The binder covered an exposed β-strand edge and the neighbouring helix of its target, a cytoplasmic protein from the Bacillus cereus group, along with the hydrophobic patch between them.

Target sequence: MKLTAKGSFEEVNEIMGMVGENKILKPKNVILEPSEDGDAFTLEITFQGEEAENNDNLSDNSIRYAIKCYEDGEFKGYYMQFNTKGIDVVPMRELAVIEDKAIAEERIKTLTEIHKIRPNHTHHFEIEEF

Starting minibinder, 87 residues: SNLNFRYRSKKNLSEVEAEIRRVLEKGGLTDKELTDKLVAILKKYRKEYSSAALMAVTFAITFGYYYNKYGTPPTGLMTEVYKKFLQ

Computed backbone of the complex, before any changes:
Amino acid sequence: MKLTAKGSFEEVNEIMGMVGENKILKPKNVILEPSEDGDAFTLEITFQGEEAENNDNLSDNSIRYAIKCYEDGEFKGYYMQFNTKGIDVVPMRELAVIEDKAIAEERIKTLTEIHKIRPNHTHHFEIEEF
Amino acid sequence: SNLNFRYRSKKNLSEVEAEIRRVLEKGGLTDKELTDKLVAILKKYRKEYSSAALMAVTFAITFGYYYNKYGTPPTGLMTEVYKKFLQ
């Protein structure tokens, strides 16, 4: 599985710090590429294949949630944070875990209200259980 | 078994890599001393390479060193190097 993120140096540094603290996903290869203009960096992370392991005993009490973000009908990723440039997303739900359904629901309300006043794109959000 | 950190660049940065590795492998430096030495290397090469390329190589080599040796992300160190190099 592969994660690709584009952002400022500070943003890619923060993402790599978050990945380093994640106990489920183990990065194998990381590539950083500066843009031609030097304004941005592309971070590419390849993870080890832990998906071969079976997850046979998940209970309702262990259900995790993530918020799927769509822009103009296109899936953009899982909600990570909101900043002055808009919604930052990650391609892997394991990096955007929400452990409480009520928190996920409240967060969708907030995201929906924010995007009512920014009409340049149509945004849609869904809770995904996993 | 080991996590690999790499960067992409149009130019060969191996001389910068080598200097960064020497500073990291020396050991016995405080965080401030390490930050200042890394920034000095980057300032030495900023006429030859873009600031973005220099930050990319510093990121790759430093993260690779810390993950392989300590298992921890050096995000704080990278933040301080970035601030001091690009202020």

At the outset, binder Asn4, Arg6 and Arg8 made backbone hydrogen bonds to target Lys28, Val30 and Leu32. Binder Phe5 and the third helix covered the patch around target Phe9 and Met16, while the fourth helix reached target Glu10 and Asn13.

All structures and binding effects here came from computation, not experiment. Each step was applied to the template, meaning the best design up to that point.

## Step 1: Leu3 and Met55

Computationally, the binder carrying tyrosine in place of Leu3 and arginine in place of Met55 bound less well than the template. Leu3 had rested against target Pro27 and Lys28, and Met55 against target Phe9 and Phe41. The variant could not be placed reliably. A charge in that aromatic patch was a plausible cause, though neither substitution was tested alone.

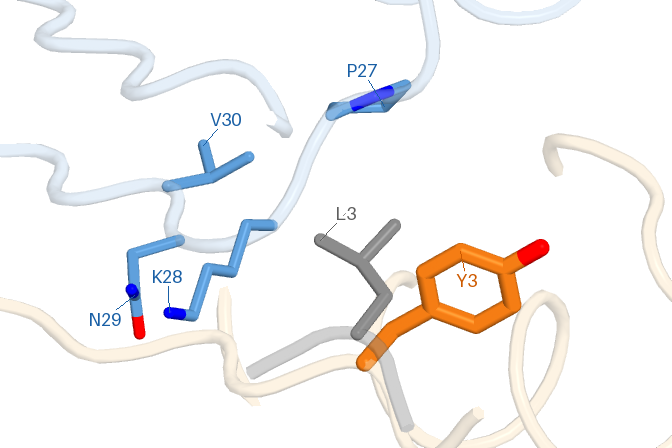
Tyrosine (orange) in place of Leu3 (gray), overlaid on the template's pose, with target Pro27 to Val30 in blue. Each close-up shows one of several predicted models, with close polar atoms joined by dashes; the discussion ignores those that don't recur across predictions.

## Step 2: Asn4 and Phe59

With glutamine in place of Asn4 and glutamate in place of Phe59, predicted binding dropped sharply. Asn4 had paired with the target strand, and Phe59 had sat among target Phe9, Met16, Leu32 and Leu43. No dependable pose emerged. Burying a carboxylate among hydrocarbons is costly, which made glutamate the likelier culprit.

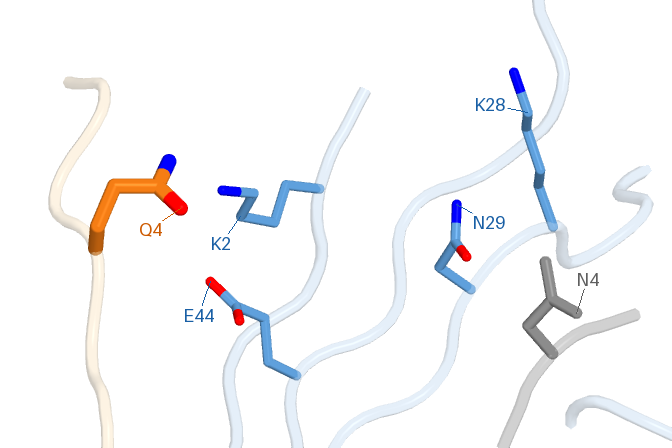
Glutamine in place of Asn4, overlaid on the template's pose near target Lys2, Lys28, Asn29 and Glu44.

## Step 3: Phe5 and Ala53

Applied to the template, histidine in place of Phe5 and leucine in place of Ala53 strongly disfavored modelled binding. Phe5 had contacted target Met16 and Val30, while Ala53 only grazed target Pro34. A more polar ring or crowding by leucine could have been responsible, but the variant's placement was too uncertain to tell.

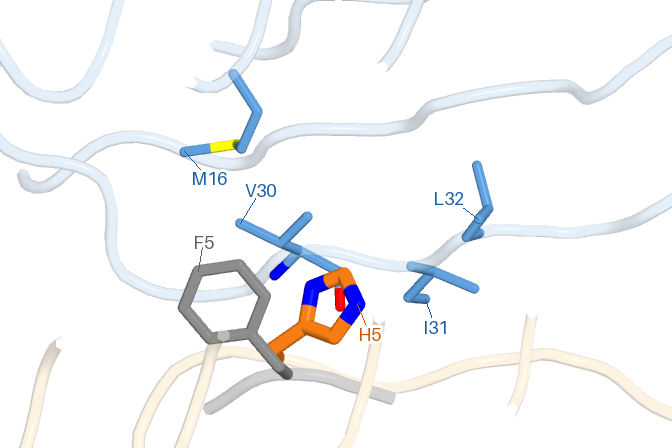
Histidine in place of Phe5, overlaid on the template's pose beside target Met16, Val30, Ile31 and Leu32.

## Step 4: Asn4

Leucine in place of Asn4 was expected to leave the complex about as stable as before, and it was not kept. The hydrogen bond to target Asn29 disappeared, while the backbone bonds to target Lys28 and Val30 survived. This suggested that the position contributed mainly through its backbone.

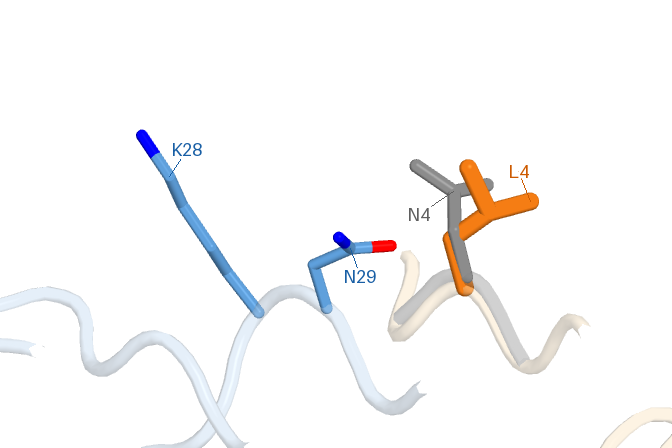
Leucine in place of Asn4, beside target Lys28 and Asn29.

## Step 5: Asn4 and Tyr82

For phenylalanine in place of both Asn4 and Tyr82, the computed result was a loss of binding relative to the template. Asn4 had hydrogen-bonded to target Asn29, and Tyr82 had leaned on target Phe9 and Glu10. Both substitutions removed polar groups, but without a trustworthy pose the cause remained open.

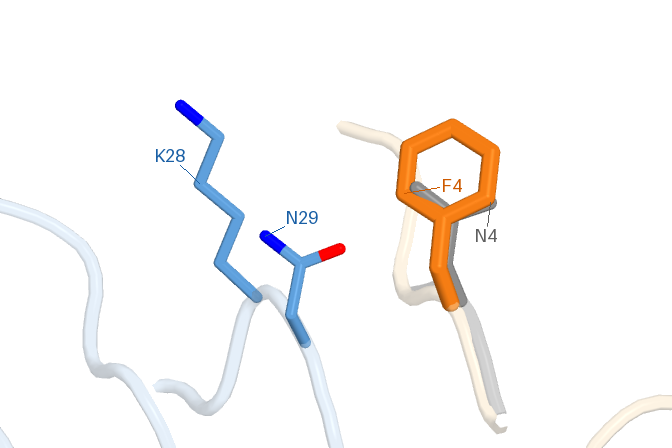
Phenylalanine in place of Asn4, overlaid on the template's pose next to target Lys28 and Asn29.

## Step 6: Leu3

In the calculations, the binder with phenylalanine in place of Leu3 bound better than the template, and it became the new one. The ring kept leucine's contacts with target Pro27 and Lys28 and also reached Val30. The binder shifted, bringing its Phe5 onto target Leu32, Phe59 onto target Asn13 and Tyr67 onto target Pro27, while Met55 left target Phe41. The broader packing probably explained the gain.

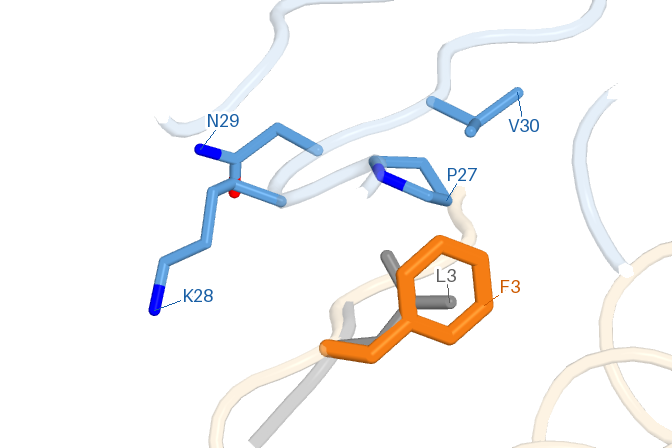
Phenylalanine in place of Leu3, with target Pro27, Lys28, Asn29 and Val30.

## Step 7: Asn12 and Thr79

Given aspartate in place of Asn12 and serine in place of Thr79, predicted binding rose, and both were carried forward. Loop position 12 had no lasting target contact before or after. Thr79 had hydrogen-bonded to target Asn13, which serine merely brushed, and binder Ala52 picked up a contact with target Pro34. These changes did not clearly explain the improvement.

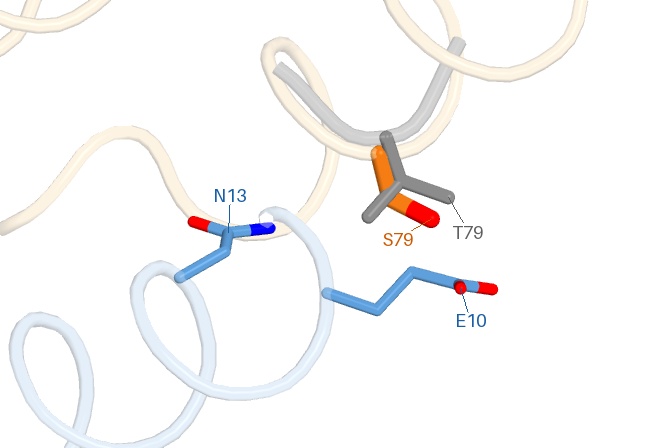
Serine in place of Thr79, near target Glu10 and Asn13.

## Step 8: Arg8 and Ala56

Introducing asparagine in place of Arg8 and valine in place of Ala56 heavily disfavored computed binding, leaving no reliable pose. Besides its backbone pairing, Arg8 had lain across target Ile31 and formed a salt bridge with target Glu33. Ala56 had fitted against target Leu32 and Pro34. Short, neutral asparagine could not supply that bridge, and branched valine may have crowded a tight spot.

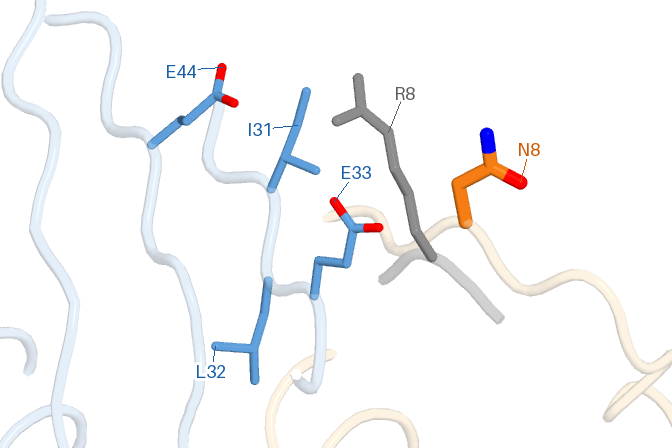
Asparagine in place of Arg8, overlaid on the template's pose with target Ile31, Leu32, Glu33 and Glu44.

## Step 9: Phe5 and Gly71

Leucine in place of Phe5, together with alanine in place of Gly71, was expected to weaken the complex greatly. Phe5 had spanned target Met16, Val30 and Leu32, whereas leucine reached only Val30. Position 71 lost its faint touch on target Gly20, and the shifted binder gave up contacts with target Val12 and between its Tyr67 and target Pro27. Hydrophobicity alone seemed insufficient at position 5, although the alanine may have contributed.

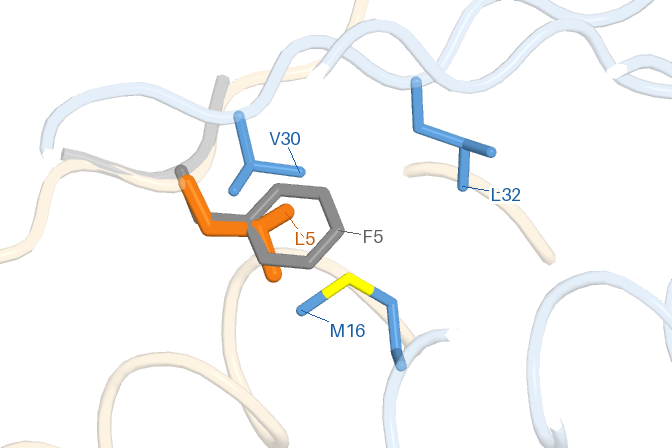
Leucine in place of Phe5, with target Met16, Val30 and Leu32.

## Step 10: Asn2 and Asn4

For histidine in place of Asn2 and tyrosine in place of Asn4, the prediction was a large loss of binding. Position 2 still only skimmed target Lys28. Tyrosine kept the backbone bonds and added packing against target Lys28 and Asn29, but the binder moved. Its Phe3 came off target Lys28 and Val30, and its Phe5 off target Leu32. New hydrogen bonds to target Gln48 and Gly20 apparently did not compensate.

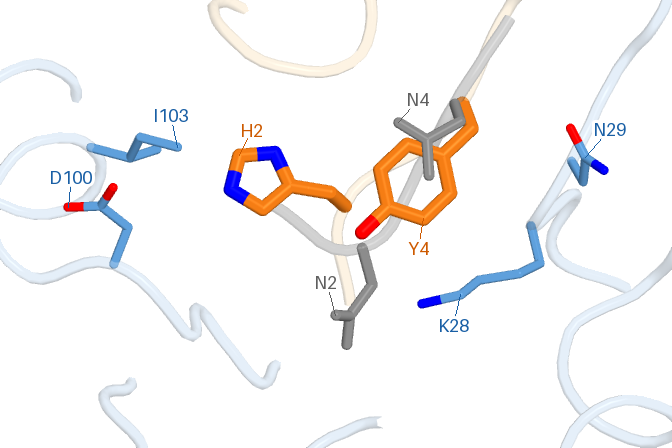
Tyrosine in place of Asn4 and histidine in place of Asn2, with the template overlaid on the new pose near target Lys28, Asn29, Asp100 and Ile103.

## Step 11: Phe5 and Pro73

As modelled, the binder with histidine in place of Phe5 and lysine in place of Pro73 bound far less well than the template. In a shifted pose, histidine kept target Val30 and made a backbone hydrogen bond to target Asn61, but lost Met16 and Leu32. Pro73 had covered target Gly17, Gly20 and Glu21; lysine retained Gly17 and hydrogen-bonded to the backbone there and at Val19. The added polar bonds looked like a poor trade for the lost packing.

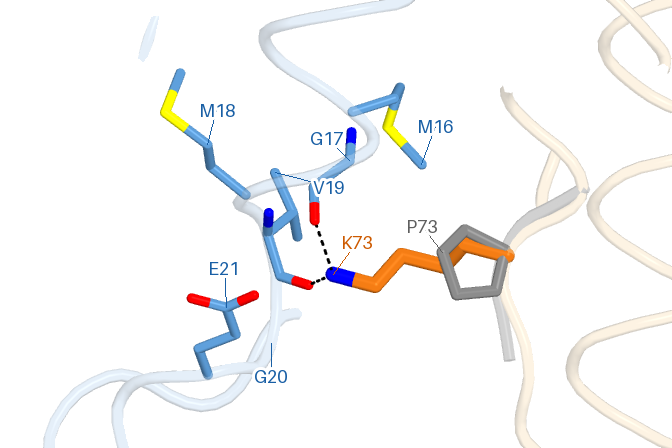
Lysine in place of Pro73, with the template overlaid on the new pose along target Met16 to Glu21.

## Step 12: Asn4 and Lys10

With glutamine in place of both Asn4 and Lys10, computed binding fell. Gln4 preserved the backbone pairing, but Gln10 had no steady partner where lysine had formed a salt bridge with target Glu36. Losing that charge pair was the simplest explanation, though it was not isolated.

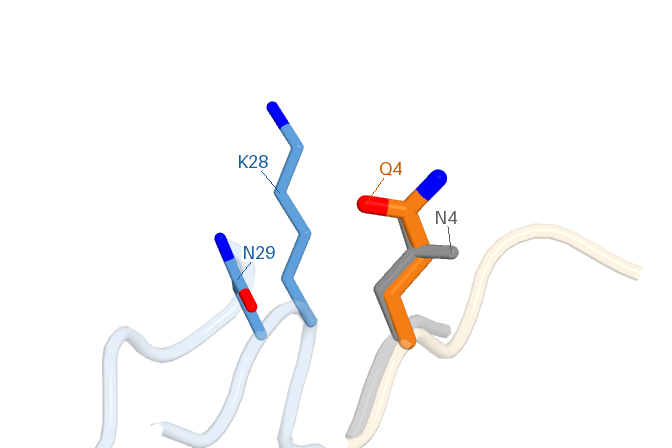
Glutamine in place of Asn4, beside target Lys28 and Asn29.

## Step 13: Phe5

On its own, valine in place of Phe5 strongly disfavored predicted binding. Valine touched target Val30 but fell short of Met16 and Leu32, and as the binder shifted, its Phe59 lost target Val12. This was the cleanest evidence that position 5 mattered, probably because the large ring filled the space between the target's strand and helix.

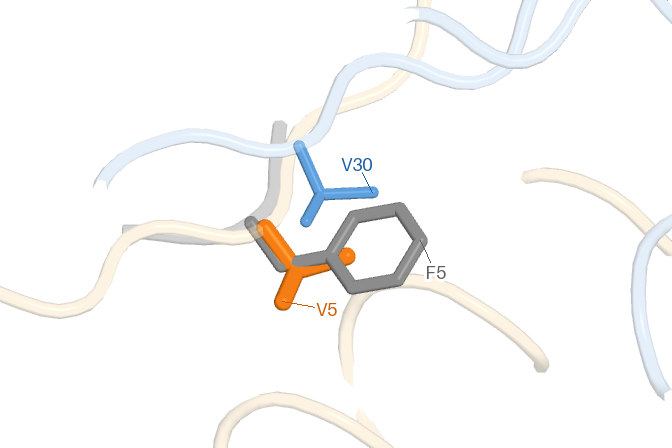
Valine in place of Phe5, with the template overlaid on the new pose beside target Val30.

## Step 14: Asn2 and Arg6

Aspartate in place of Asn2 and tryptophan in place of Arg6 were expected to weaken the complex. Aspartate, like asparagine, hardly met target Lys28 despite the opposite charge. Tryptophan kept the backbone bonds to target Val30 and Leu32 but lay against Asn29 instead of Ile31. Either that exchange or the binder's reduced positive charge near an acidic surface may have hurt.

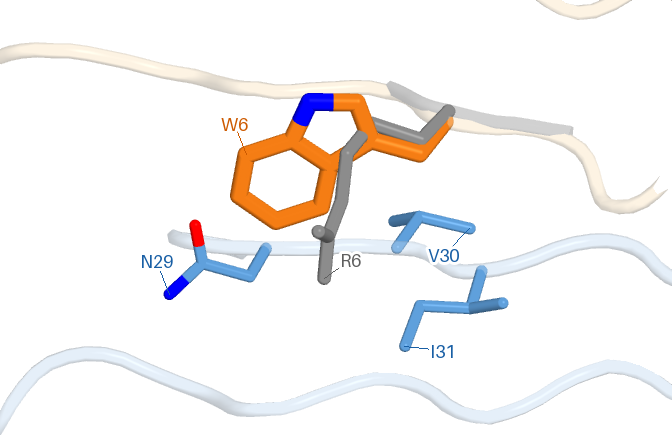
Tryptophan in place of Arg6, with target Asn29, Val30 and Ile31.

## Step 15: Phe59 and Tyr82

For isoleucine in place of Phe59 and methionine in place of Tyr82, the modelled result was a steep loss of binding, with no convincing pose. Phe59 had contacted target Phe9, Val12, Asn13, Met16 and Leu32, and Tyr82 had covered target Phe9 and Glu10. Smaller, branched isoleucine probably could not fill the central site, though methionine may have shared the blame.

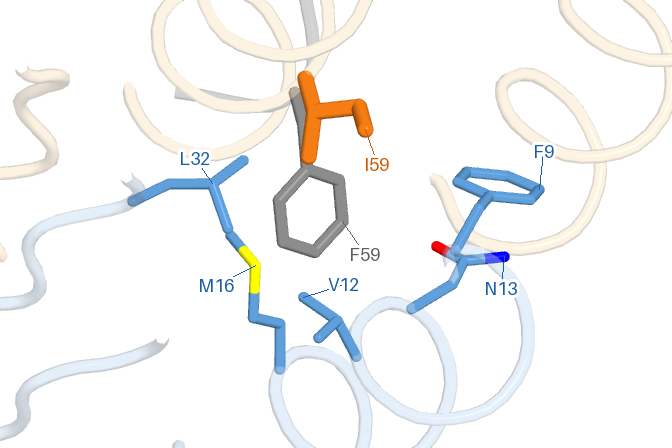
Isoleucine in place of Phe59, with target Phe9, Val12, Asn13, Met16 and Leu32.

## Step 16: Ala52

Computationally, the binder with threonine in place of Ala52 bound comparably to the template, which was retained. Alanine had touched target Pro34, Gly38 and Phe41, while threonine kept only Phe41. This edge of the interface appeared to tolerate a slightly larger, polar side chain.

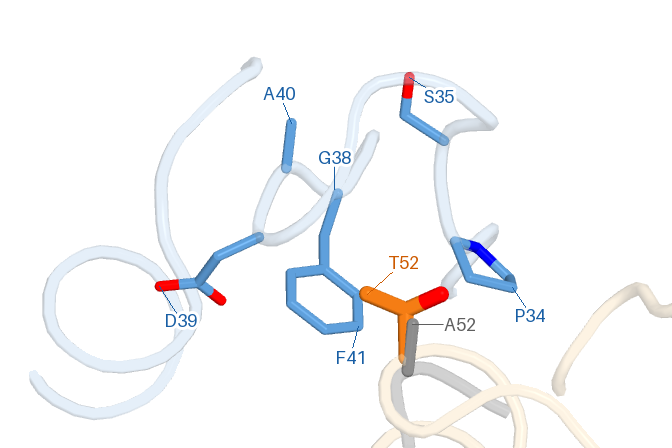
Threonine in place of Ala52, near target Pro34, Gly38 and Phe41.

## Step 17: Phe3 and Tyr82

Given leucine in place of Phe3 and asparagine in place of Tyr82, predicted binding rose, and both were kept. Leucine held target Pro27 and Lys28 and exchanged Val30 for Asn29, while binder Phe5 lost target Met16. Asn82 stayed against target Phe9 and hydrogen-bonded to Glu10, where tyrosine had only packed. Since phenylalanine had outperformed leucine in step 6, asparagine was the likelier source of the gain, but it was never tested alone.

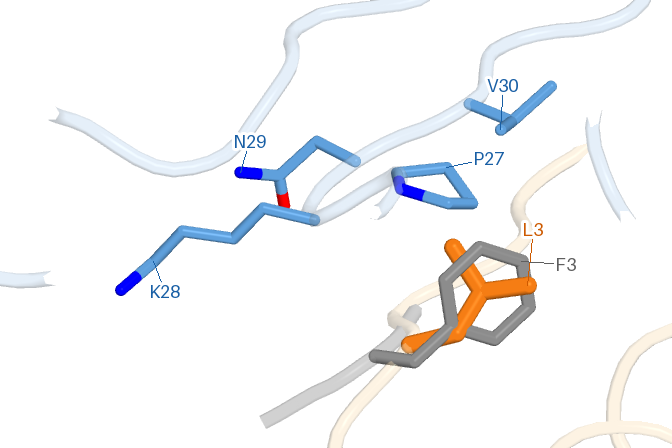
Leucine in place of Phe3, with target Pro27, Lys28, Asn29 and Val30.

## The resulting design

The best design overall came from step 17: SNLNFRYRSKKDLSEVEAEIRRVLEKGGLTDKELTDKLVAILKKYRKEYSSAALMAVTFAITFGYYYNKYGTPPTGLMSEVNKKFLQ

Its predicted binding was far better than the starting design's, and its interface was modelled with confidence. With Leu3 restored, it differed only by aspartate in place of Asn12, serine in place of Thr79 and asparagine in place of Tyr82.

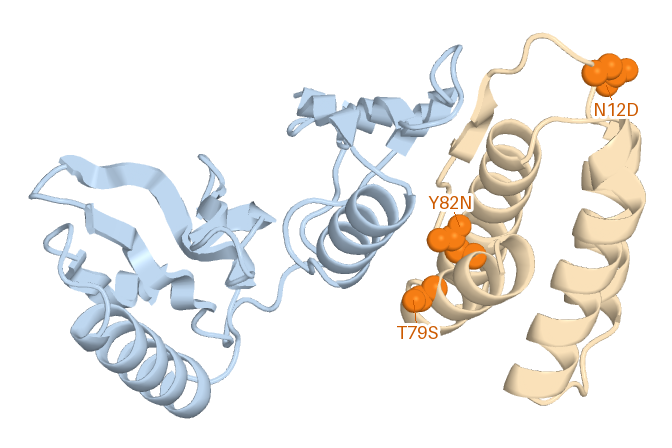
The whole final complex, with the target pale blue, the binder pale orange and the side chains that differ from the start as orange spheres.

## What the predictions favored

The predictions favored a binder that paired with the target's strand through the backbone of positions 4, 6 and 8, and filled the adjacent hydrophobic patch with Phe5 and Phe59. Every variant with a smaller or more polar residue at either phenylalanine fared far worse, although only position 5 was changed alone.

Around that core, they favored leucine or phenylalanine at binder position 3 against target Pro27, nonpolar Met55, small Ala56, and Pro73 against the target helix. At the rim, they favored keeping Arg6 on target Ile31, Arg8 and Lys10 opposite target Glu33 and Glu36, and Asn82 as a hydrogen-bond partner for target Glu10. Most of these preferences rested on paired substitutions. Binder position 4 tolerated leucine, and position 52 threonine.

The changes to avoid, on the same evidence, were charges in the hydrophobic patch, aromatic rings at position 4, removal of the salt bridges, and new hydrogen bonds gained at the expense of core packing.